# A minibinder against a Mesorhizobium PqqD family protein

Target, a PqqD family protein from Mesorhizobium (possibly one domain of it): MYYKIREPVLYTGLEKQSVLLNLDSGGYFSANSVGDSILSILMKRPSTVEELTHEITLEYAISREIAERDIQGFVKDLVEQGLLETVDGRDGS

Starting binder, 63 residues: MSKEERLNILLSELAEVIIANEEEFFEKYRNGGVPLTSEDVEEFLKKNGRLDLFEEIEKVMNQ

Predicted structure:
């Protein structure tokens, strides 16, 4: 299961934080440093929870089990908020 | 300047206000961030003396 940032969502990163704006709904999301780390990976390419977990465990001193659980919850919440969407296969970029 | 380019500039300013006042969001950040409605952003910017920023964002959003 791949996750990607929906369009049209604007992303602006500043230092260790970011703000997203969904141009369709007018909703915002203010990300902290961990959330921004996840979102910056997704800005580069659609990613699975496994891929995000790998990248986050390289950056933070956190167990893979805890990171996977937290990332799963994060991406699920953002799909529900209309900021991320799921893709079943490879992104056709 | 395009609508999206102008919005990115304004969002960068919003991010600066959030960073300067992150204590207001500390409890809510436990899930990697916090979802905000436009009303949430309006109230936040008003409290921090930047209602002008919210009004400009809304103006550009509605052009």
């Amino acid at each position: 299961m791949y996750y990607k940032i929906r369009e049209p969502v604007l992303y602006t990163g500043l230092e260790k934080q970011s703000v997203l704006l969904n141009l369709d709904s007018g909703g915002y999301f203010s990300a902290n440093s961990v959330g921004d780390s996840i979102l910056s990976i997704l800005m580069k390419r659609p990613s699975t929870v496994e891929e995000l977990t790998h990248e986050i465990t390289l950056e933070y001193a956190i167990s893979r089990e805890i990171a996977e659980r937290d990332i799963q919850g994060f991406v699920k919440d953002l799909v529900e908020q209309g900021l991320l969407e799921t893709v079943d296969g490879r992104d056709g970029s | 300047m395009s609508k999206e380019e102008r919005l990115n500039i304004l969002l960068s300013e919003l991010a600066e206000v959030i960073i300067a006042n992150e204590e207001e969001f500390f409890e809510k950040y436990r899930n990697g961030g916090v979802p905000l409605t436009s009303e949430d952003v309006e109230e936040f910017l008003k409290k921090n003396g930047r209602l002008d920023l919210f009004e400009e964002i809304e103006k550009v959003m509605n052009q």

The site centred on the target's strands, from Leu10 to Ala31. The binder's first helix lay across target Leu10, Thr12, Leu14, Leu21 and Tyr28. A short binder strand, Val34 to Leu36, paired with the target backbone at Tyr28 and Ser30, and the loop before it met target Asn32.

All structures and outcomes described here were computed, not measured. Each variant was compared with the parent sequence, meaning the best design up to that point, and all substitutions were in the binder.

## The third helix and the loop leading into it

E43K, in the third helix, outperformed the starting design in silico. Neither the glutamate nor the lysine kept up a contact with the target, although binder Leu11, in the first helix, gained packing against target Thr12. Reversing a charge can alter electrostatics at a distance, but the local contacts did not explain the gain. Lys43 was carried forward in the new parent sequence.

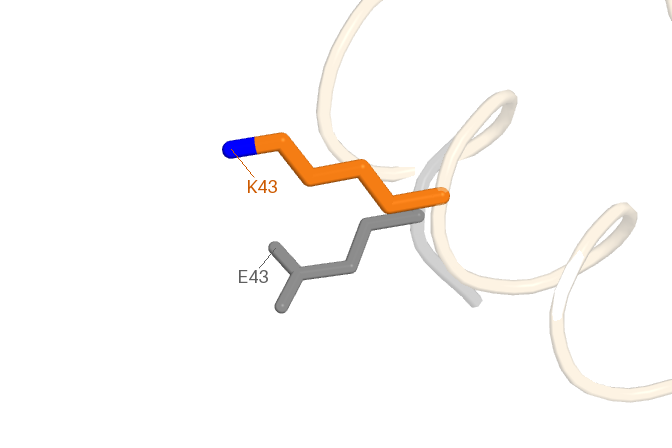
E43K, with the old side chain in gray and the new one in orange; target residues, blue in the close-ups, are too distant to appear here. Dashes in these pictures mark polar contacts in a single prediction; the text follows the consensus of the predictions, so the two can differ.

With S38V, in the same helix, the design was predicted to bind more weakly. Binder Ser38 had only grazed target Gly26 and Tyr28, whereas valine rested against Gly26. Valine branches at its beta carbon and is often unfavorable in helices, which may have outweighed the added contact.

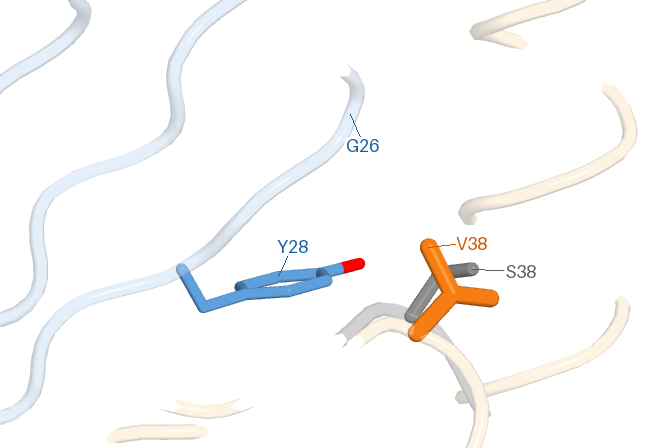
S38V beside target Gly26 and Tyr28.

T37I, in the preceding loop, made binding far less likely, by the model. The threonine had brushed target Tyr28, and isoleucine found no lasting partner. Farther away, binder Tyr29 lost its hydrogen bond to target Ser30 and its packing on Asn32, while binder Ile19 left target Glu15. A threonine just before a helix often caps it with its hydroxyl, so this one may have helped position the neighboring interface.

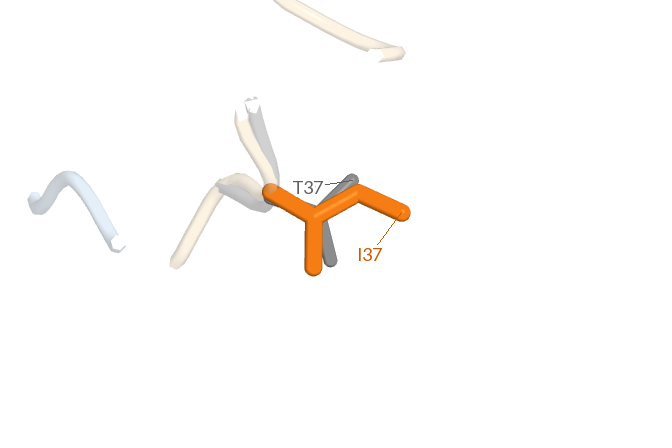
T37I, with no target residue near enough to be drawn.

## The paired strand and surrounding helices

The strand substitutions V34G and L36I together underperformed the parent sequence by a wide margin in silico. Both positions kept their backbone hydrogen bonds, to target Ser30 and Tyr28 respectively, and Ile36 added packing on those two residues. However, binder Asn8 and Tyr29 lost their hydrogen bonds to target Thr12 and Ser30, and binder Ile19 came off target Glu15. Glycine may have loosened the strand, but the two effects could not be separated.

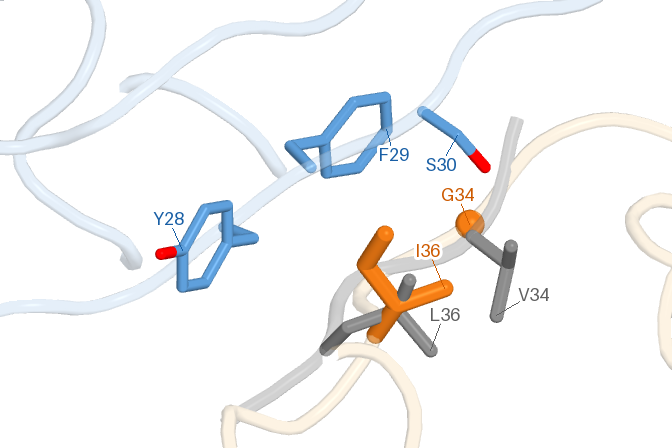
V34G and L36I against target Tyr28, Phe29 and Ser30.

A variant combining E22Y in the second helix with V41T in the third was far less likely to bind, by the model. In the parent sequence, Glu22 hydrogen-bonded to target Gln17 and Val41 leaned on target Tyr28. The variant could not be placed reliably on the target, leaving its contacts unknown. The bulky new ring or the hydroxyl at a nonpolar contact could have been responsible.

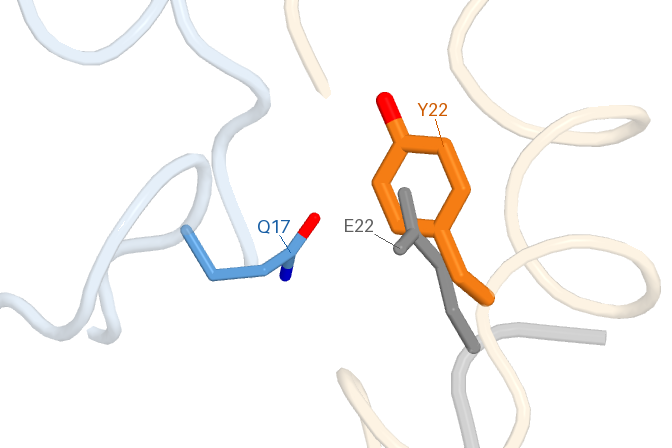
E22Y near target Gln17.

P35V with L36I, both in the strand, gave much weaker predicted binding. Valine touched target Phe29 and Gln81 as proline had, and Ile36 kept the backbone bond to target Tyr28 while also packing against it. Binder Ile19 lost contact with target Glu15, and binder Glu22 its bond to target Gln17. Reshaping the strand may have shifted how the helices sat.

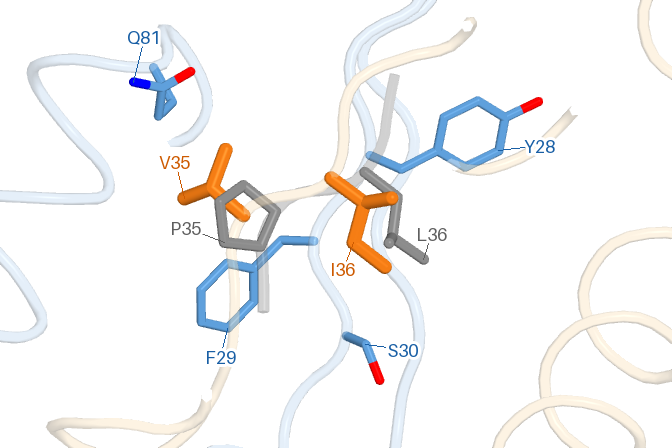
P35V and L36I with target Tyr28, Phe29, Ser30 and Gln81.

Together, E22D and V34M underperformed in silico. Aspartate is one carbon shorter than glutamate, and the hydrogen bond to target Gln17 disappeared, plausibly for lack of reach. Binder Met34 preserved the backbone bond to target Ser30 but gained no packing from its longer side chain. Either change could have carried the cost.

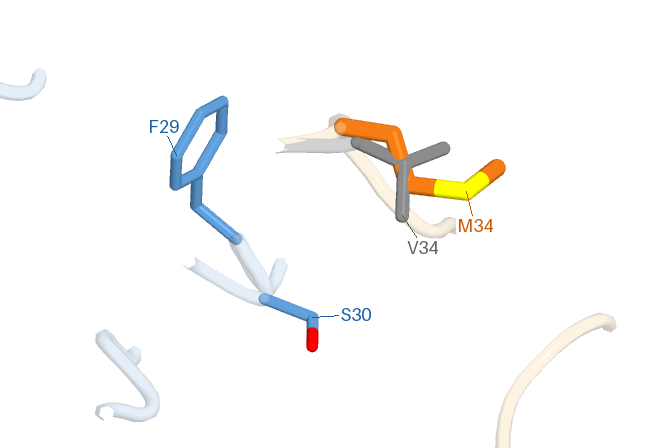
V34M alongside target Phe29 and Ser30.

Pairing E16V in the first helix with L36W in the strand left the design far less likely to bind, by the model. Binder Val16 only skimmed target Leu14, where glutamate had packed. Trp36 kept the backbone bond, lay against target Tyr28 and Ser30, and hydrogen-bonded to Ser30. Meanwhile binder Tyr29 lost its own bond to that serine, and binder Leu11 separated from target Thr12. The large indole may have made its contacts at the expense of existing ones.

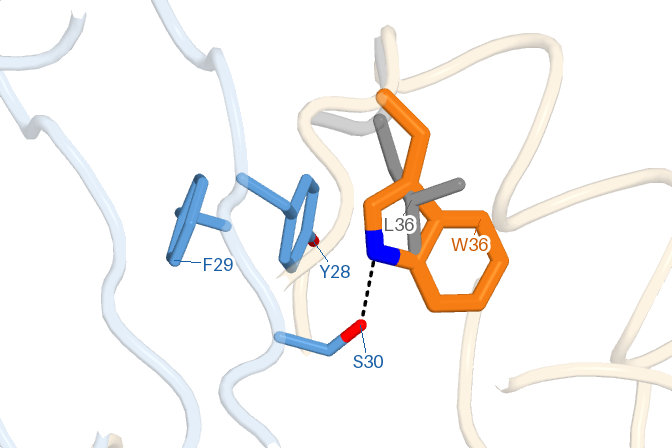
L36W next to target Tyr28, Phe29 and Ser30.

At the same positions, E16Q and L36E were predicted to weaken binding greatly. Binder Gln16 still touched target Leu14, and Glu36 retained the backbone bond to target Tyr28. Binder Phe25 gained contact with target Ser30, but the packing of binder Leu11 on Tyr28 and the bond from binder Tyr29 to Ser30 were lost. One possible cause was the cost of stripping water from a carboxylate in a space previously filled by leucine.

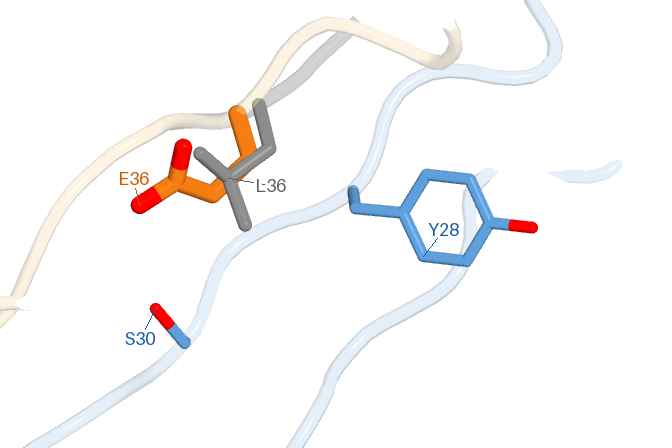
L36E with target Tyr28 and Ser30.

The V34L and L36W variant heavily underperformed in silico. Both backbone bonds survived, and the tryptophan spread over target Tyr28, Phe29 and Ser30, again hydrogen-bonding to the serine. Binder Glu22 lost its bond to target Gln17. Extra contact at position 36 thus did not ensure a better prediction, although Leu36 was never substituted alone.

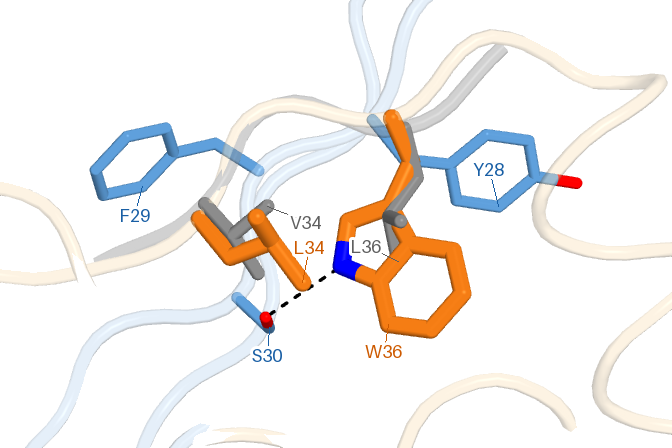
V34L and L36W facing target Tyr28, Phe29 and Ser30.

P35A in the strand, combined with F54L in the fourth helix, made binding much less likely, by the model. Binder Pro35 had nestled against target Phe29 and Gln81, while Phe54 had only a glancing contact with target Tyr28. No dependable binding arrangement emerged for the variant. Loss of proline's rigidity or poorer packing within the binder were both plausible causes.

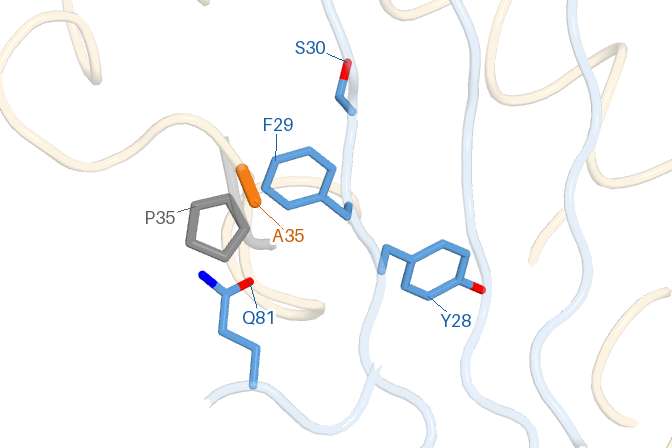
P35A laid onto the parent sequence's pose, with target Tyr28, Phe29, Ser30 and Gln81.

The first-helix pair E16K and I19V was predicted to bind more weakly. Lysine packed against target Leu14 as glutamate had. Binder Ile19 had touched target Leu14 and Glu15, whereas the smaller valine met Gln17 instead. Reduced cover over the nonpolar Leu14 may have mattered, though the charge reversal could also have contributed.

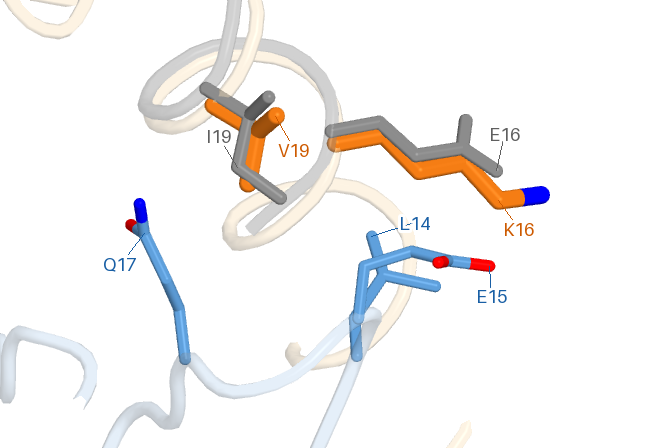
E16K and I19V near target Leu14, Glu15 and Gln17.

## The loop and strand facing target Phe29 to Asn32

The loop substitution G32Y underperformed the parent sequence in silico. The backbone bond to target Asn32 remained, and the tyrosine reached target Val34, Gly35, Ile38, Asp70 and Phe74, forming a hydrogen bond with Asp70. These gains did not account for the result. Glycine permits backbone angles that strain other residues, so the loop may have needed that freedom more than the extra contact.

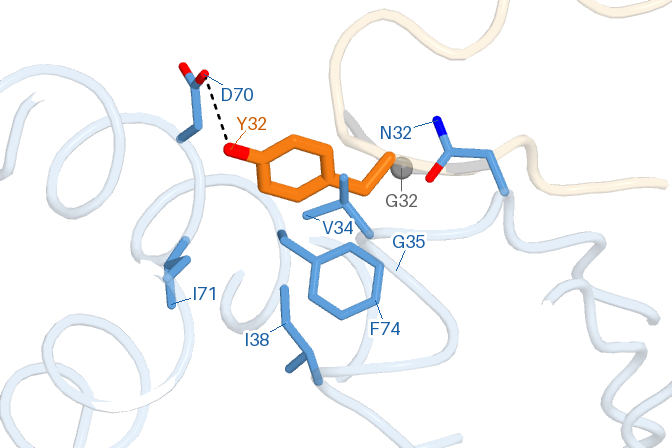
G32Y among target Asn32, Val34, Gly35, Ile38, Asp70, Ile71 and Phe74.

Predicted binding became much weaker with Y29L, in the same loop. The tyrosine had hydrogen-bonded to target Ser30 and packed against Asn32. Leucine maintained that packing and formed a backbone hydrogen bond to Asn32, but the link to Ser30 was gone. This suggested that the position benefited from a long aromatic side chain tipped with a hydroxyl.

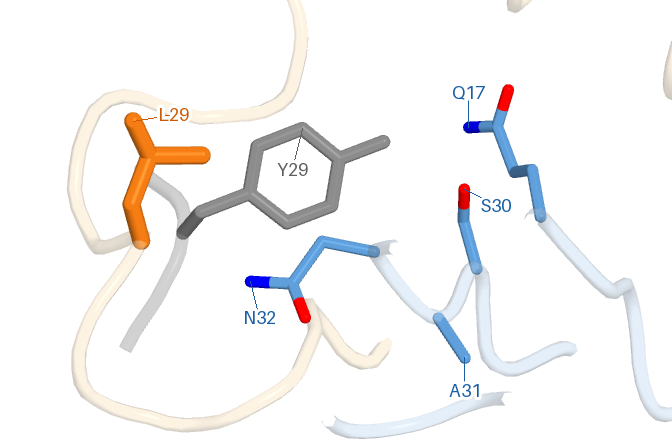
Y29L with target Gln17, Ser30, Ala31 and Asn32.

On its own, P35V made the design far less likely to bind, by the model. Valine retained the contacts with target Phe29 and Gln81, while binder Leu11 lost its packing on target Thr12. Since the local partners were unchanged, proline's ring shape or its restraint of the backbone probably mattered. The result also showed that P35V could produce a large loss without L36I.

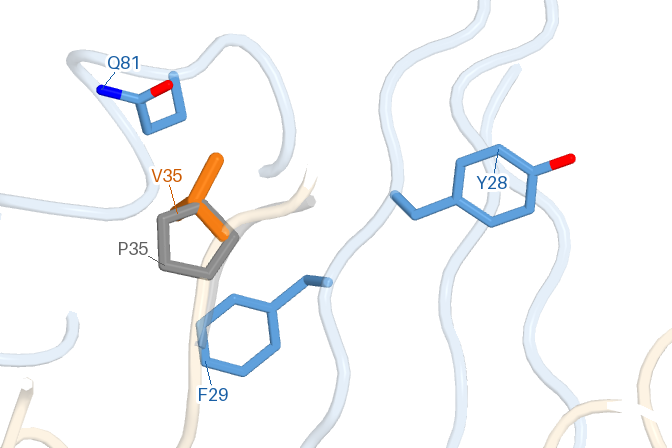
P35V beside target Tyr28, Phe29 and Gln81.

## The first helix across the target's strands

With N8H and A15I, both in the first helix, the design was predicted to bind more tightly. Histidine preserved asparagine's hydrogen bond to target Thr12, added one to the backbone of target Tyr11, and packed against target Leu10. Binder Ala15 had touched only target Leu14, whereas isoleucine extended across Thr12, Gly13, Leu14, Ser18 and Val19.

The binder's own Leu14 also gained contact with target Val19. In exchange, binder Leu11 left target Tyr28, binder Ile19 left target Leu14, and binder Glu22 lost its bond to target Gln17, so none of those contacts appeared indispensable. The larger side chains probably filled the space between helix and strands more fully, though neither could be credited separately. Both joined Lys43 in the parent sequence.

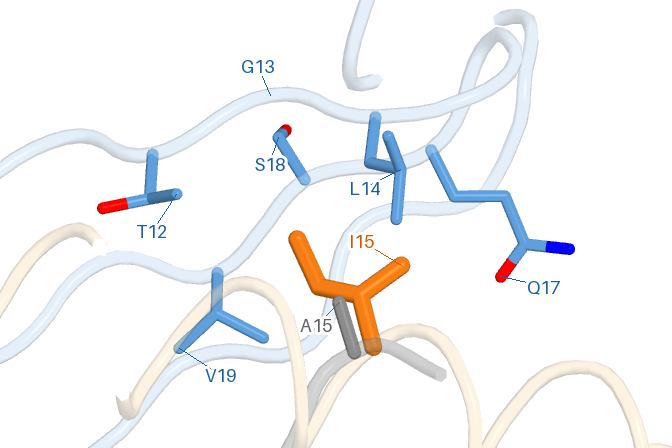
A15I against target Thr12, Gly13, Leu14, Gln17, Ser18 and Val19.

I15L with I19L underperformed this new parent sequence in silico. Binder Leu15 exchanged target Thr12 for Gln17, and Leu19 added target Leu14 to its contacts with Glu15 and Gln17. Binder Leu11 regained target Tyr28, but binder Leu14 lost target Val19 and binder Glu16 lost target Leu14. Leucine and isoleucine have the same size and differ in branching, so shape at one or both positions was the likely cause.

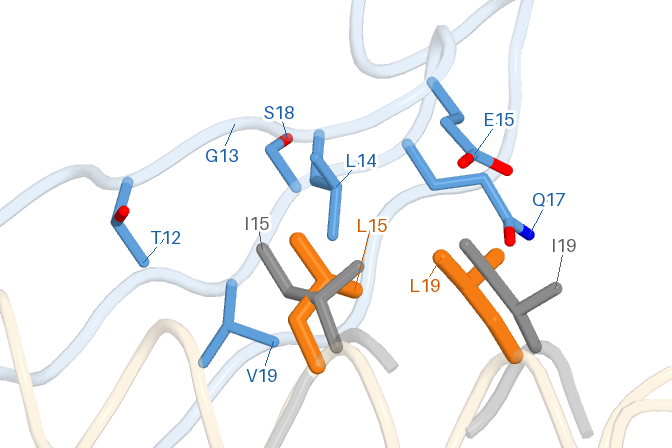
I15L and I19L with target Thr12 to Glu15 and Gln17 to Val19.

S12A, also in the first helix, left predicted binding essentially unchanged. Serine and alanine alike made only marginal contact with target Thr12 and Leu14, suggesting that the hydroxyl contributed little. The parent sequence kept its serine.

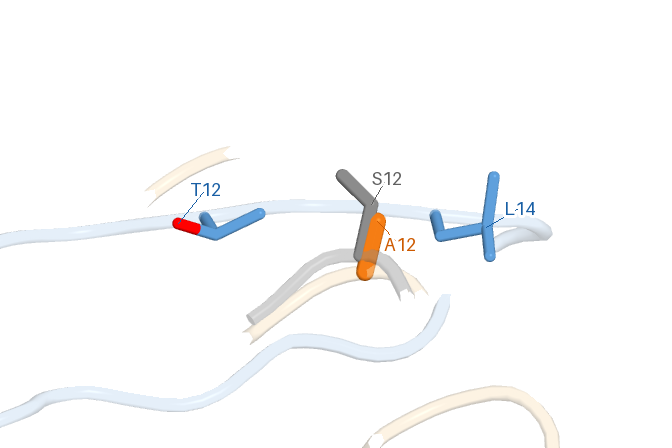
S12A near target Thr12 and Leu14.

## The whole interface

The best design carried N8H, A15I and E43K. It far outperformed the starting binder in silico, and its interface was predicted with confidence.

Final binder: MSKEERLHILLSELIEVIIANEEEFFEKYRNGGVPLTSEDVEKFLKKNGRLDLFEEIEKVMNQ

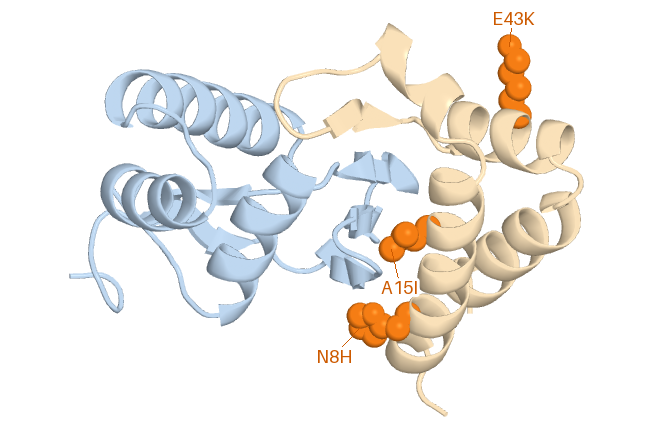
The final complex, with the target in pale blue, the binder in pale orange and the side chains that differ from the start as orange spheres.

The predictions favored a first helix that fitted closely over the target's strands. Its nonpolar face used binder Leu7, Leu11 and Leu14 to cover target Leu10, Val19, Leu21 and Tyr28. The best combination added a side chain able to both pack and hydrogen-bond at position 8, here histidine, and a beta-branched hydrophobic one at 15, here isoleucine, while keeping Ile19. Away from direct contact, lysine was preferred to glutamate at 43, and the peripheral position 12 accepted serine or alanine.

Along target Tyr28 to Asn32, the predictions favored the original binder loop and strand: an aromatic hydrogen-bonding residue at 29, glycine at 32, proline at 35 and the small polar threonine at 37. Moderately sized nonpolar Val34 and Leu36 supplied the backbone pairing, with Val41 against target Tyr28, although the evidence for these three came only from paired substitutions. The changes to avoid, by the model, were replacing Tyr29, Pro35 or Thr37, putting valine at 38, and introducing bulk or charge into the loop and strand, even where the new side chain touched more of the target.